This post follows one nanobody as it was edited against a single target, the catalytic domain-containing protein of an Actinomycetes formamidopyrimidine-DNA glycosylase, a family of enzymes that remove oxidised bases from damaged DNA. Residues are numbered sequentially along each chain, not by an antibody scheme.

Target sequence: MAELQSTREILSILERTVGESIQQVQILGINSLKSVSPSPQDLAGSTITNVTASARVVRIDLDRFFATIDLQRTGRLIWRETAEPAQIGHSSLPTVRVLLGSGSAVDFAEPAKTKRISVVLGVS

Starting nanobody: QVQLVESGGGLVQAEGSLRLSCLVSGDGFSSNSMGWYRQAPGKQREFVARILADGTTNYADSVRGRFTISKDNSKKTLYLQMGSLQPEDTAVYYCRLFTLEDYWGQGTQVTVSS

Computed backbone of the complex, before any changes:
Amino acid sequence: MAELQSTREILSILERTVGESIQQVQILGINSLKSVSPSPQDLAGSTITNVTASARVVRIDLDRFFATIDLQRTGRLIWRETAEPAQIGHSSLPTVRVLLGSGSAVDFAEPAKTKRISVVLGVS
Amino acid sequence: QVQLVESGGGLVQAEGSLRLSCLVSGDGFSSNSMGWYRQAPGKQREFVARILADGTTNYADSVRGRFTISKDNSKKTLYLQMGSLQPEDTAVYYCRLFTLEDYWGQGTQVTVSS
């Protein structure tokens, strides 16, 4: 069994995002988004001000919004220094991509076709 | 066990400068990212600057170009050099060590008079 990312490793990736603006939040897993409002589009232009991680759950705080992302059993974070466009139909698509104004991204990926990562967006 | 102690705050005139220090006791200084946050009365705590373990920095837009975050691993001390200070920079400034336990200092007051 491949070793899971530790919570410390997860946090170290998220720390890179602090101070960055969100260009786009892409939720590519069909059932991944568990909240209704705000929409992922509403987060564009917000600055990431704080990140935390506890066990397998991460929280990203923005100016007026937050995102809580549960990695479940097999989700992992991948830092993309220069994000290539996500293409529908590719087997390597992330479940969630947080694209930053710098052109970098954080991908939330899982190996199975059935995506279990869950996302809750809210107003702070 | 980690403790963070800020110092260097005070009263300064507009356009002045201050340097804040954050002394870290315990493990984790060189291997974790650190940051500065501030809270003005009646406002939420806001991000000021952060430095990654590898030394890469980032800043809030409101302070970019005026403030510099740095660290001295041998002294286990995080710094915030604040220049061109304005009254809106008046706040309690907190240092933070990015760990799973989310360590914060007690804060140091910066007051900028016009």

In its modelled pose, the nanobody sits on a helix running through the target's T7, R8, L11, E15 and R16, on the turn at V18 and G19, and on a neighbouring strand from T49 to A53. Three binder loops do most of the work. In CDR1, S33 hydrogen-bonds to E15. In CDR2, the side chains of R50 and N58 hydrogen-bond to the target's backbone around the turn, while L52 lies against E15 and R16. In CDR3, R96 hydrogen-bonds to N50, F98 rests on E15, and L100 rests on T7. Two framework residues help: Y37 reaches the backbone of T49, and F47 covers V18, G19 and T49.

Nobody has tested any of this at the bench: the structures and the outcomes alike are model predictions. Each mutant is compared with the working design, the best one so far.

### R50N

This swap replaced a long, positively charged CDR2 side chain with a short, neutral one. R50 had hydrogen-bonded to the backbone of E15, R16 and V18 and packed against V18.

What R50N does, basically, is reduce predicted binding, and by a lot. The starting nanobody remained the working design. The model gave no dependable placement for the mutant, so its new contacts can't be read. Asparagine is probably too short to span what arginine spanned.

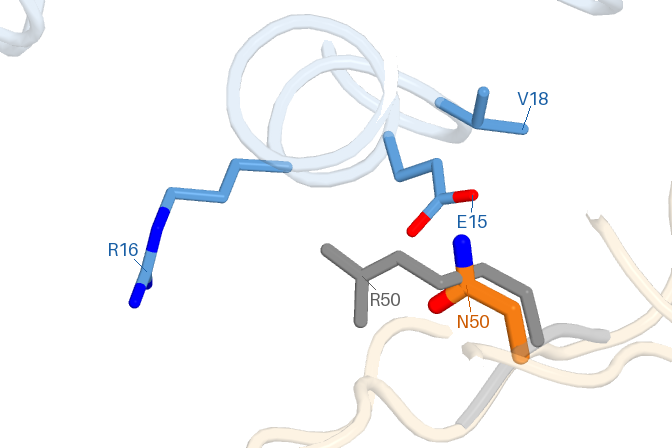
Close-up of R50N, with the old side chain in gray, the new one in orange and the target's E15, R16 and V18 in blue. Each close-up shows one of several predicted models, with close polar atoms joined by dashes; a bond that most other predictions lack is treated as absent in the text.

### G28T, N58A and T99S

Three swaps came together, one in each CDR. G28 had no steady contact with the target. N58 hydrogen-bonded to the backbone of V18 and G19 and packed on G19. T99 only grazed L11.

In the G28T, N58A, T99S variant, recognition of the target was predicted to be far better than in the working design, so all three swaps were carried forward. The contacts don't explain the gain: T28 still had no steady contact, S99 still grazed L11, and A58 kept only a light touch on V18 and G19, without the hydrogen bonds. Small, nonpolar alanine may simply be comfortable beside the glycine, but nothing here separates its effect from the other two.

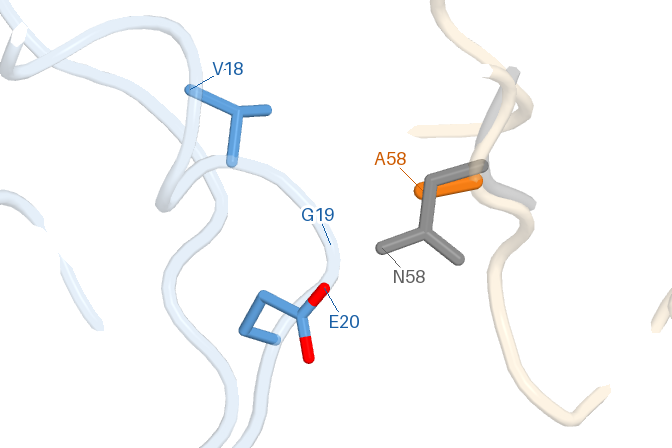
Close-up of N58A near the target's V18, G19 and E20.

### L52F, D54L and F98D

Two of these swaps were in CDR2 and one in CDR3. L52 packed on E15 and R16. D54 formed a salt bridge with R16 in the working design. F98 now packed on both E15 and V18.

Predicted binding by the L52F, D54L, F98D variant trailed that of the working design by a wide margin, and none of the three was kept. The model couldn't settle on a pose. One plausible reason is charge: D54L removed a negative partner for R16, while F98D put a negative group where the neighbour was the negative E15. The three effects can't be separated.

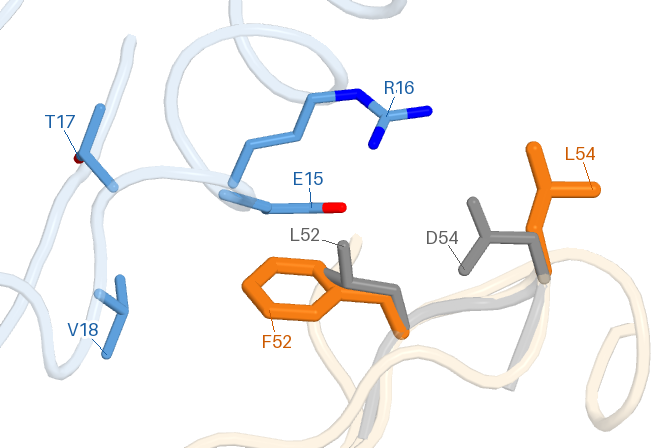
L52F and D54L laid onto the earlier design's pose, with the target's E15, R16, T17 and V18.

### N32D, F98K and S99F

This mutant changed CDR1 once and CDR3 twice. N32 had brushed R8, F98 packed on E15 and V18, and S99 lightly touched L11.

What N32D, F98K and S99F do together, basically, is sharply reduce predicted binding, so the working design stood. Yet the model showed plenty of new contacts. D32 formed a salt bridge with R8 and packed on S12. K98 paired with E15, packed on it and on L11, and hydrogen-bonded to the backbone of V51. F99 packed on R8, R96 gained a salt bridge with E15, and L100 moved from T7 to R8. F47 lost its packing on T49. The new charge pairs evidently didn't make up for what was lost, perhaps including the aromatic packing of F98, though the contacts alone don't settle it.

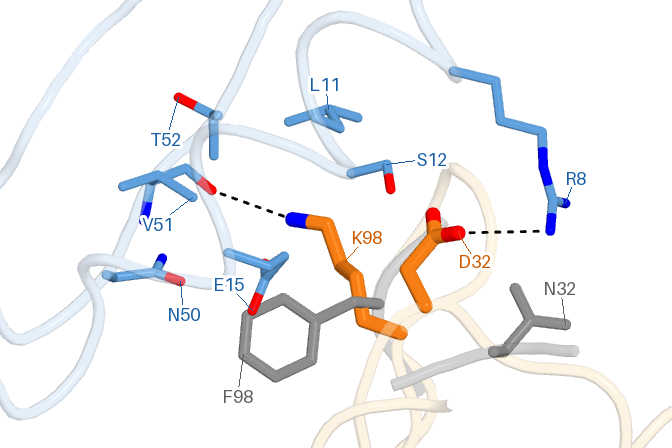
Close-up of N32D and F98K, with target residues including R8, S12, E15 and V51.

### S31N, L52K and S99G

Here CDR1, CDR2 and CDR3 each changed once. S31 had no steady contact, L52 packed on E15 and R16, and S99 grazed L11.

In the S31N, L52K, S99G variant, recognition of the target was predicted to be much poorer than in the working design, which was left unchanged. No reliable pose emerged. L52K may have contributed by placing a positive charge near the positive R16, but the other two swaps can't be ruled out.

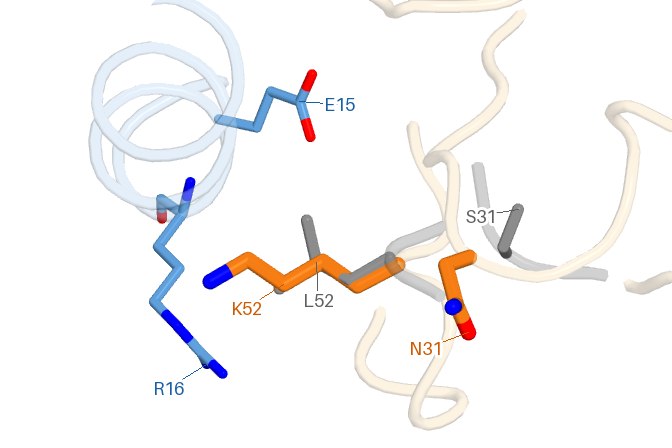
S31N and L52K laid onto the earlier design's pose, with the target's E15 and R16.

### L100M

This was a single swap in CDR3, exchanging a branched nonpolar side chain for a longer, more flexible one. L100 packed on T7.

Predicted binding by the L100M variant trailed that of the working design, a plain loss but not a collapse, and leucine stayed. M100 still packed on T7, so the listed contacts don't explain the drop. Methionine's extra flexibility might carry a cost.

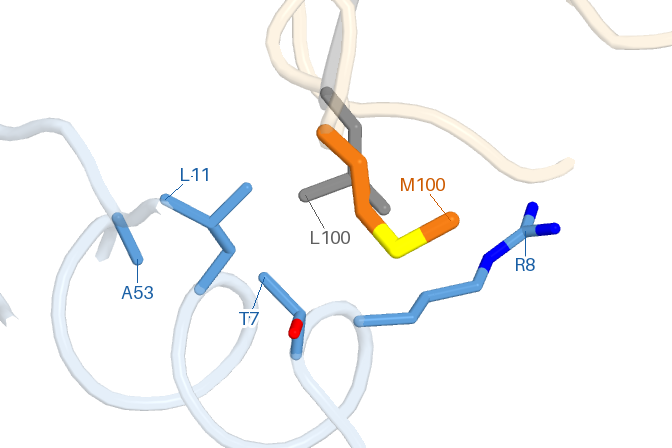
Close-up of L100M beside the target's T7, R8, L11 and A53.

### L52Y, Y59Q and S99Y

Two CDR2 swaps joined one in CDR3. L52 packed on E15 and R16, Y59 lightly touched G19, and S99 lightly touched L11.

What this trio does, basically, is reduce predicted binding severely, and the working design was retained. The pose was too uncertain to interpret. The added bulk of tyrosine at 52 and 99 may have been hard to fit, although this mutant can't say which swap mattered.

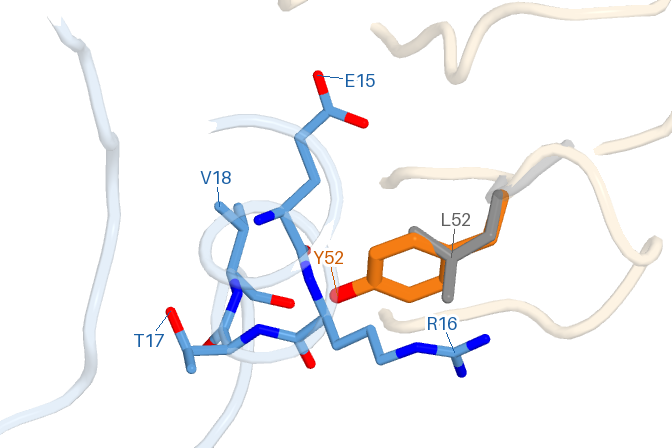
L52Y laid onto the earlier design's pose, with the target's E15, R16, T17 and V18.

### F98I

This swap tested position 98 alone, replacing an aromatic ring with a smaller, branched nonpolar side chain. F98 packed on E15 and V18.

In the F98I variant, recognition of the target was predicted to be far poorer than in the working design, so phenylalanine stayed. I98 made only glancing contact with L11 and E15 and no longer reached V18. The likely reason is that isoleucine, though just as greasy, lacks the size and flat face of the ring.

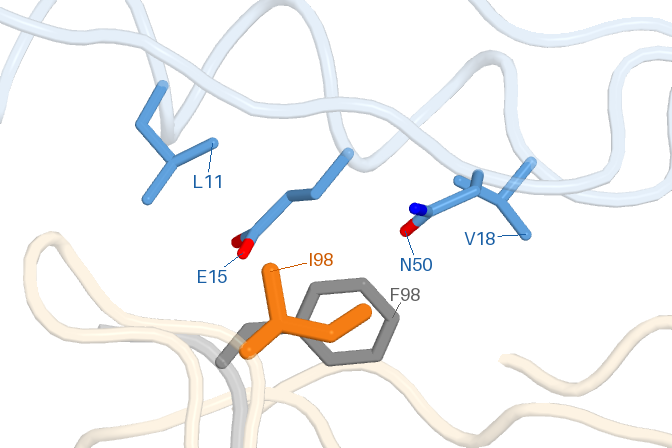
Close-up of F98I near the target's L11, E15, V18 and N50.

### N32L, R50Y and Y59P

One CDR1 swap came with two in CDR2. N32 brushed R8. R50 hydrogen-bonded to the backbone of R16 and V18 and packed on V18. Y59 lightly touched G19.

Predicted binding by the N32L, R50Y, Y59P variant fell far behind that of the working design, and nothing was carried forward. The model offered no trustworthy pose. Losing arginine's charge and hydrogen-bonding capacity at 50 is a reasonable suspect, but proline at 59 could also have disturbed the loop.

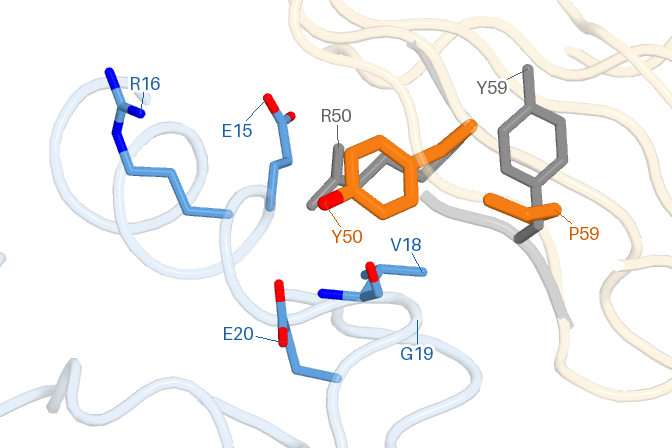
R50Y and Y59P laid onto the earlier design's pose, with target residues including R16, V18 and G19.

### D102E

This CDR3 swap kept the negative charge and lengthened the side chain by one carbon. D102 had no steady contact with the target.

What D102E does, basically, is boost predicted binding, a plain improvement, and it became part of the working design. E102 now packed on T52. The extra length probably let it reach the strand.

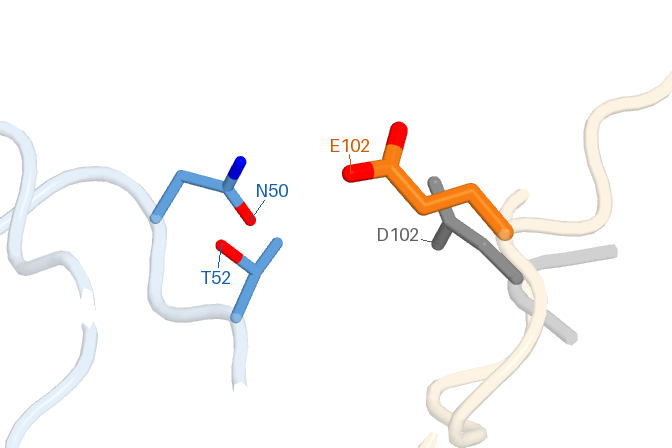
Close-up of D102E with the target's N50 and T52.

### S31N, S33R and S99R

Two CDR1 serines and one in CDR3 were replaced. S31 had no steady contact, S33 hydrogen-bonded to E15, and S99 brushed R8 and L11.

In the S31N, S33R, S99R variant, recognition of the target was predicted to be far poorer than in the working design, which was kept. No firm pose was available. An arginine at 33 could in principle pair with E15, but one at 99 would sit near the positive R8, and that repulsion may have hurt.

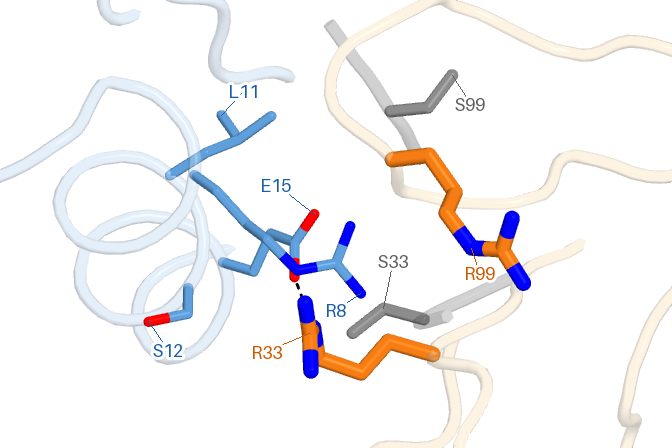
Close-up of S33R and S99R around the target's R8, L11, S12 and E15.

### S33K, L52D and S99Y

This mutant changed all three CDRs. S33 hydrogen-bonded to E15, L52 packed on E15 and R16, and S99 brushed R8 and L11.

Predicted binding by the S33K, L52D, S99Y variant trailed that of the working design heavily, so all three swaps were dropped. Again the pose was unresolved. Aspartate at 52 gives up leucine's nonpolar packing, which may be part of the loss, but the swaps remain entangled.

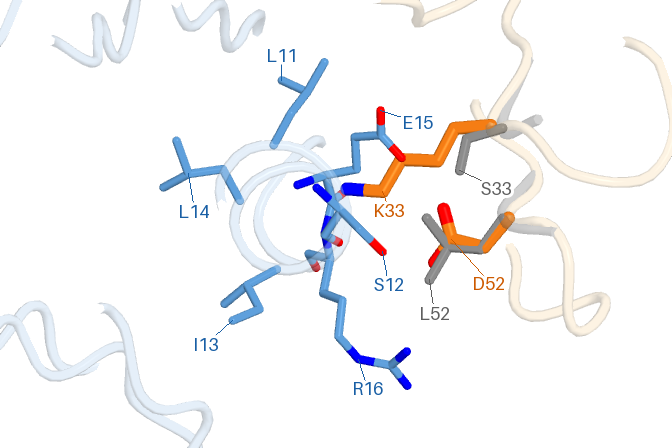
S33K and L52D laid onto the earlier design's pose, with target residues including E15 and R16.

### S31T, S33I and F98H

Two CDR1 swaps were paired with one in CDR3. S31 had no steady contact, S33 hydrogen-bonded to E15, and F98 packed on E15 and V18.

What these three do together, basically, is reduce predicted binding by a large amount, and the working design stayed put. The model had no confidence in where the mutant sat. Isoleucine can't make the side-chain hydrogen bond that serine made to E15, and histidine is smaller and more polar than phenylalanine; either could have contributed.

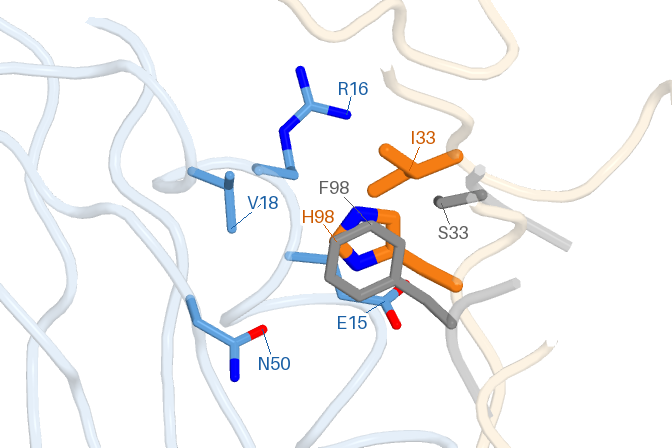
Close-up of S33I and F98H with the target's E15, R16, V18 and N50.

### R50D

This single swap turned a long positive side chain into a short negative one. R50 hydrogen-bonded to the backbone of R16 and V18 and packed on V18.

In the R50D variant, recognition of the target was predicted to be far poorer than in the working design, and arginine remained. The pose couldn't be relied on. As with R50N, the shorter side chain probably can't cover the same reach.

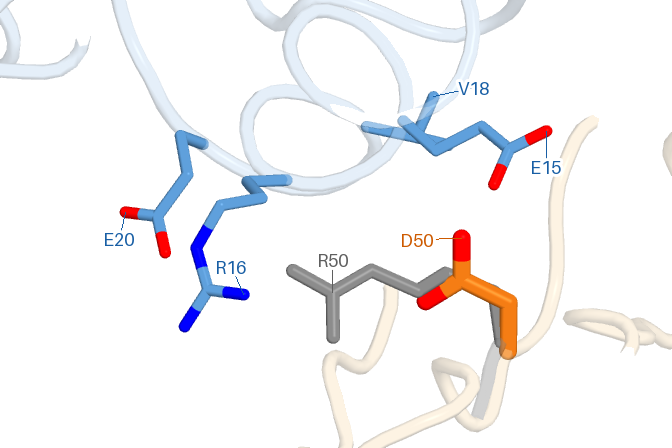
R50D laid onto the earlier design's pose, with the target's E15, R16, V18 and E20.

### S33L

This tested position 33 alone, trading a small polar side chain for a larger nonpolar one. S33 hydrogen-bonded to E15.

Predicted binding by the S33L variant trailed that of the working design by a large margin, so serine stayed. L33 packed on E15 and V18, but the hydrogen bond was gone and L52 lost its packing on E15. Greasy contact is likely a poor substitute for a polar partner beside a charged glutamate.

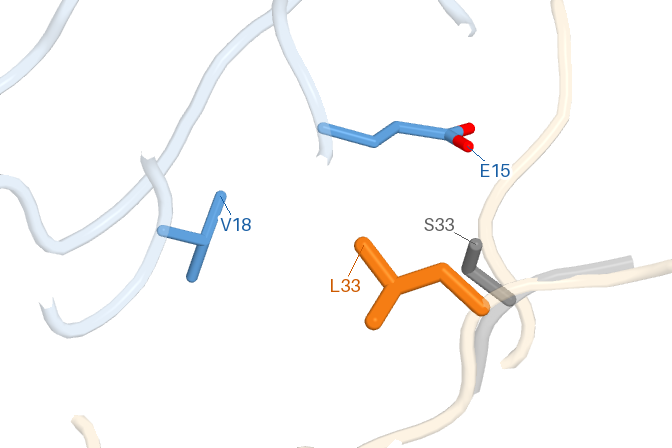
Close-up of S33L beside the target's E15 and V18.

### S31G

This CDR1 swap removed a small polar side chain. S31 had no steady contact with the target.

What S31G does, basically, is leave predicted binding about as it was, and the working design wasn't changed. G31 came just close enough to graze R8. With so little contact before or after, a small effect is unsurprising.

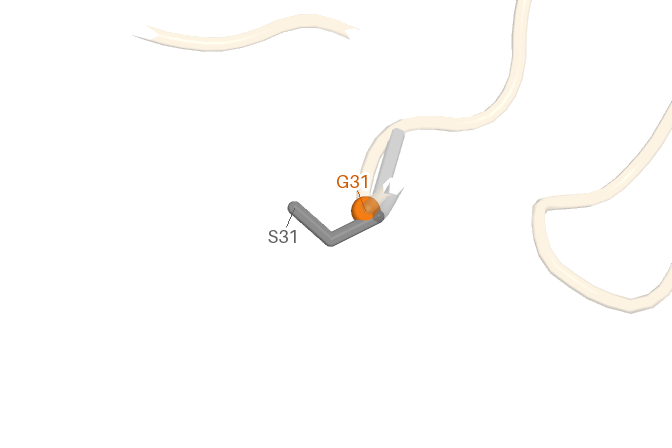
Close-up of S31G, where no target residue is near enough to be drawn.

### T56S

This CDR2 swap removed one methyl group and kept the hydroxyl. T56 had no steady contact with the target.

In the T56S variant, recognition of the target was predicted to be about equal to that of the working design, which again stayed as it was. S56 made no steady contact either, in keeping with a mild change away from the interface.

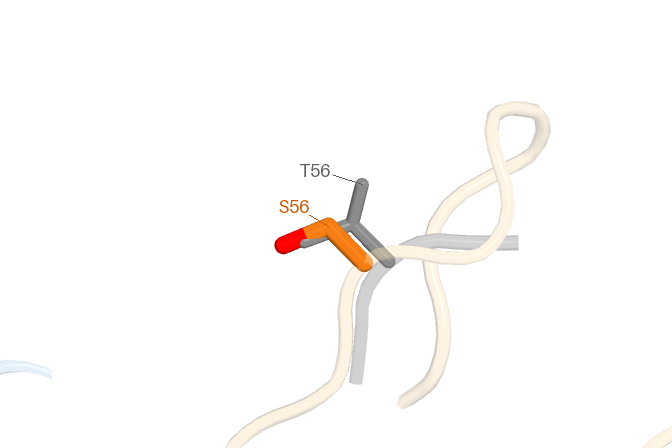
Close-up of T56S, where no target residue is near enough to be drawn.

### What this target wants from a binder

The best design overall was the starting nanobody with G28T, N58A, T99S and D102E, predicted to bind far better than the start.

Final nanobody: QVQLVESGGGLVQAEGSLRLSCLVSGDTFSSNSMGWYRQAPGKQREFVARILADGTTAYADSVRGRFTISKDNSKKTLYLQMGSLQPEDTAVYYCRLFSLEEYWGQGTQVTVSS

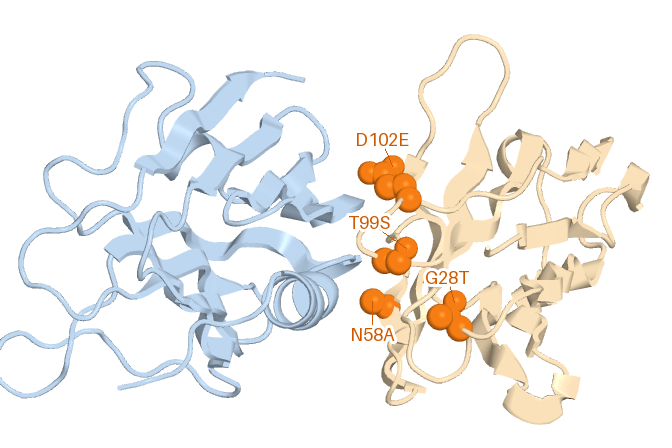
The whole final complex, with the target in pale blue, the binder in pale orange and the side chains that differ from the start as orange spheres.

The predictions favor a binder that grips both the helix and the turn after it. The clearest requirement is arginine at 50, long and positive, reaching the backbone of R16 and V18. Asparagine and aspartate each failed there alone, and tyrosine failed in company. Position 98 wants phenylalanine against E15 and V18: isoleucine alone cost a lot, and mutants carrying aspartate, lysine or histidine there also fell far behind.

Position 33 favors a small polar serine beside E15. Leucine alone was much worse, and arginine, lysine and isoleucine appeared only in losing combinations. Position 100 favors leucine over methionine, by a smaller margin. At 102, glutamate's extra reach to T52 helped.

Other lessons are less certain. Leucine at 52 looks worth keeping, since every mutant that replaced it lost badly, but always alongside other swaps. The same caution applies to D54 and its salt bridge with R16. Alanine at 58 and serine at 99 belong to a winning trio whose credit can't be divided, though larger residues at 99, and glycine, appeared only in losing mixtures. Y37, F47 and R96 make contacts worth preserving, but were never changed.

What to avoid, then, is shortening R50, shrinking F98, or making S33 greasy. New contacts alone are no guarantee either: the mutant with N32D, F98K and S99F gained several salt bridges and was still predicted to bind far worse. Positions 31 and 56 look tolerant of the small changes tried alone, which makes them poor places to seek large gains but reasonable ones to leave alone.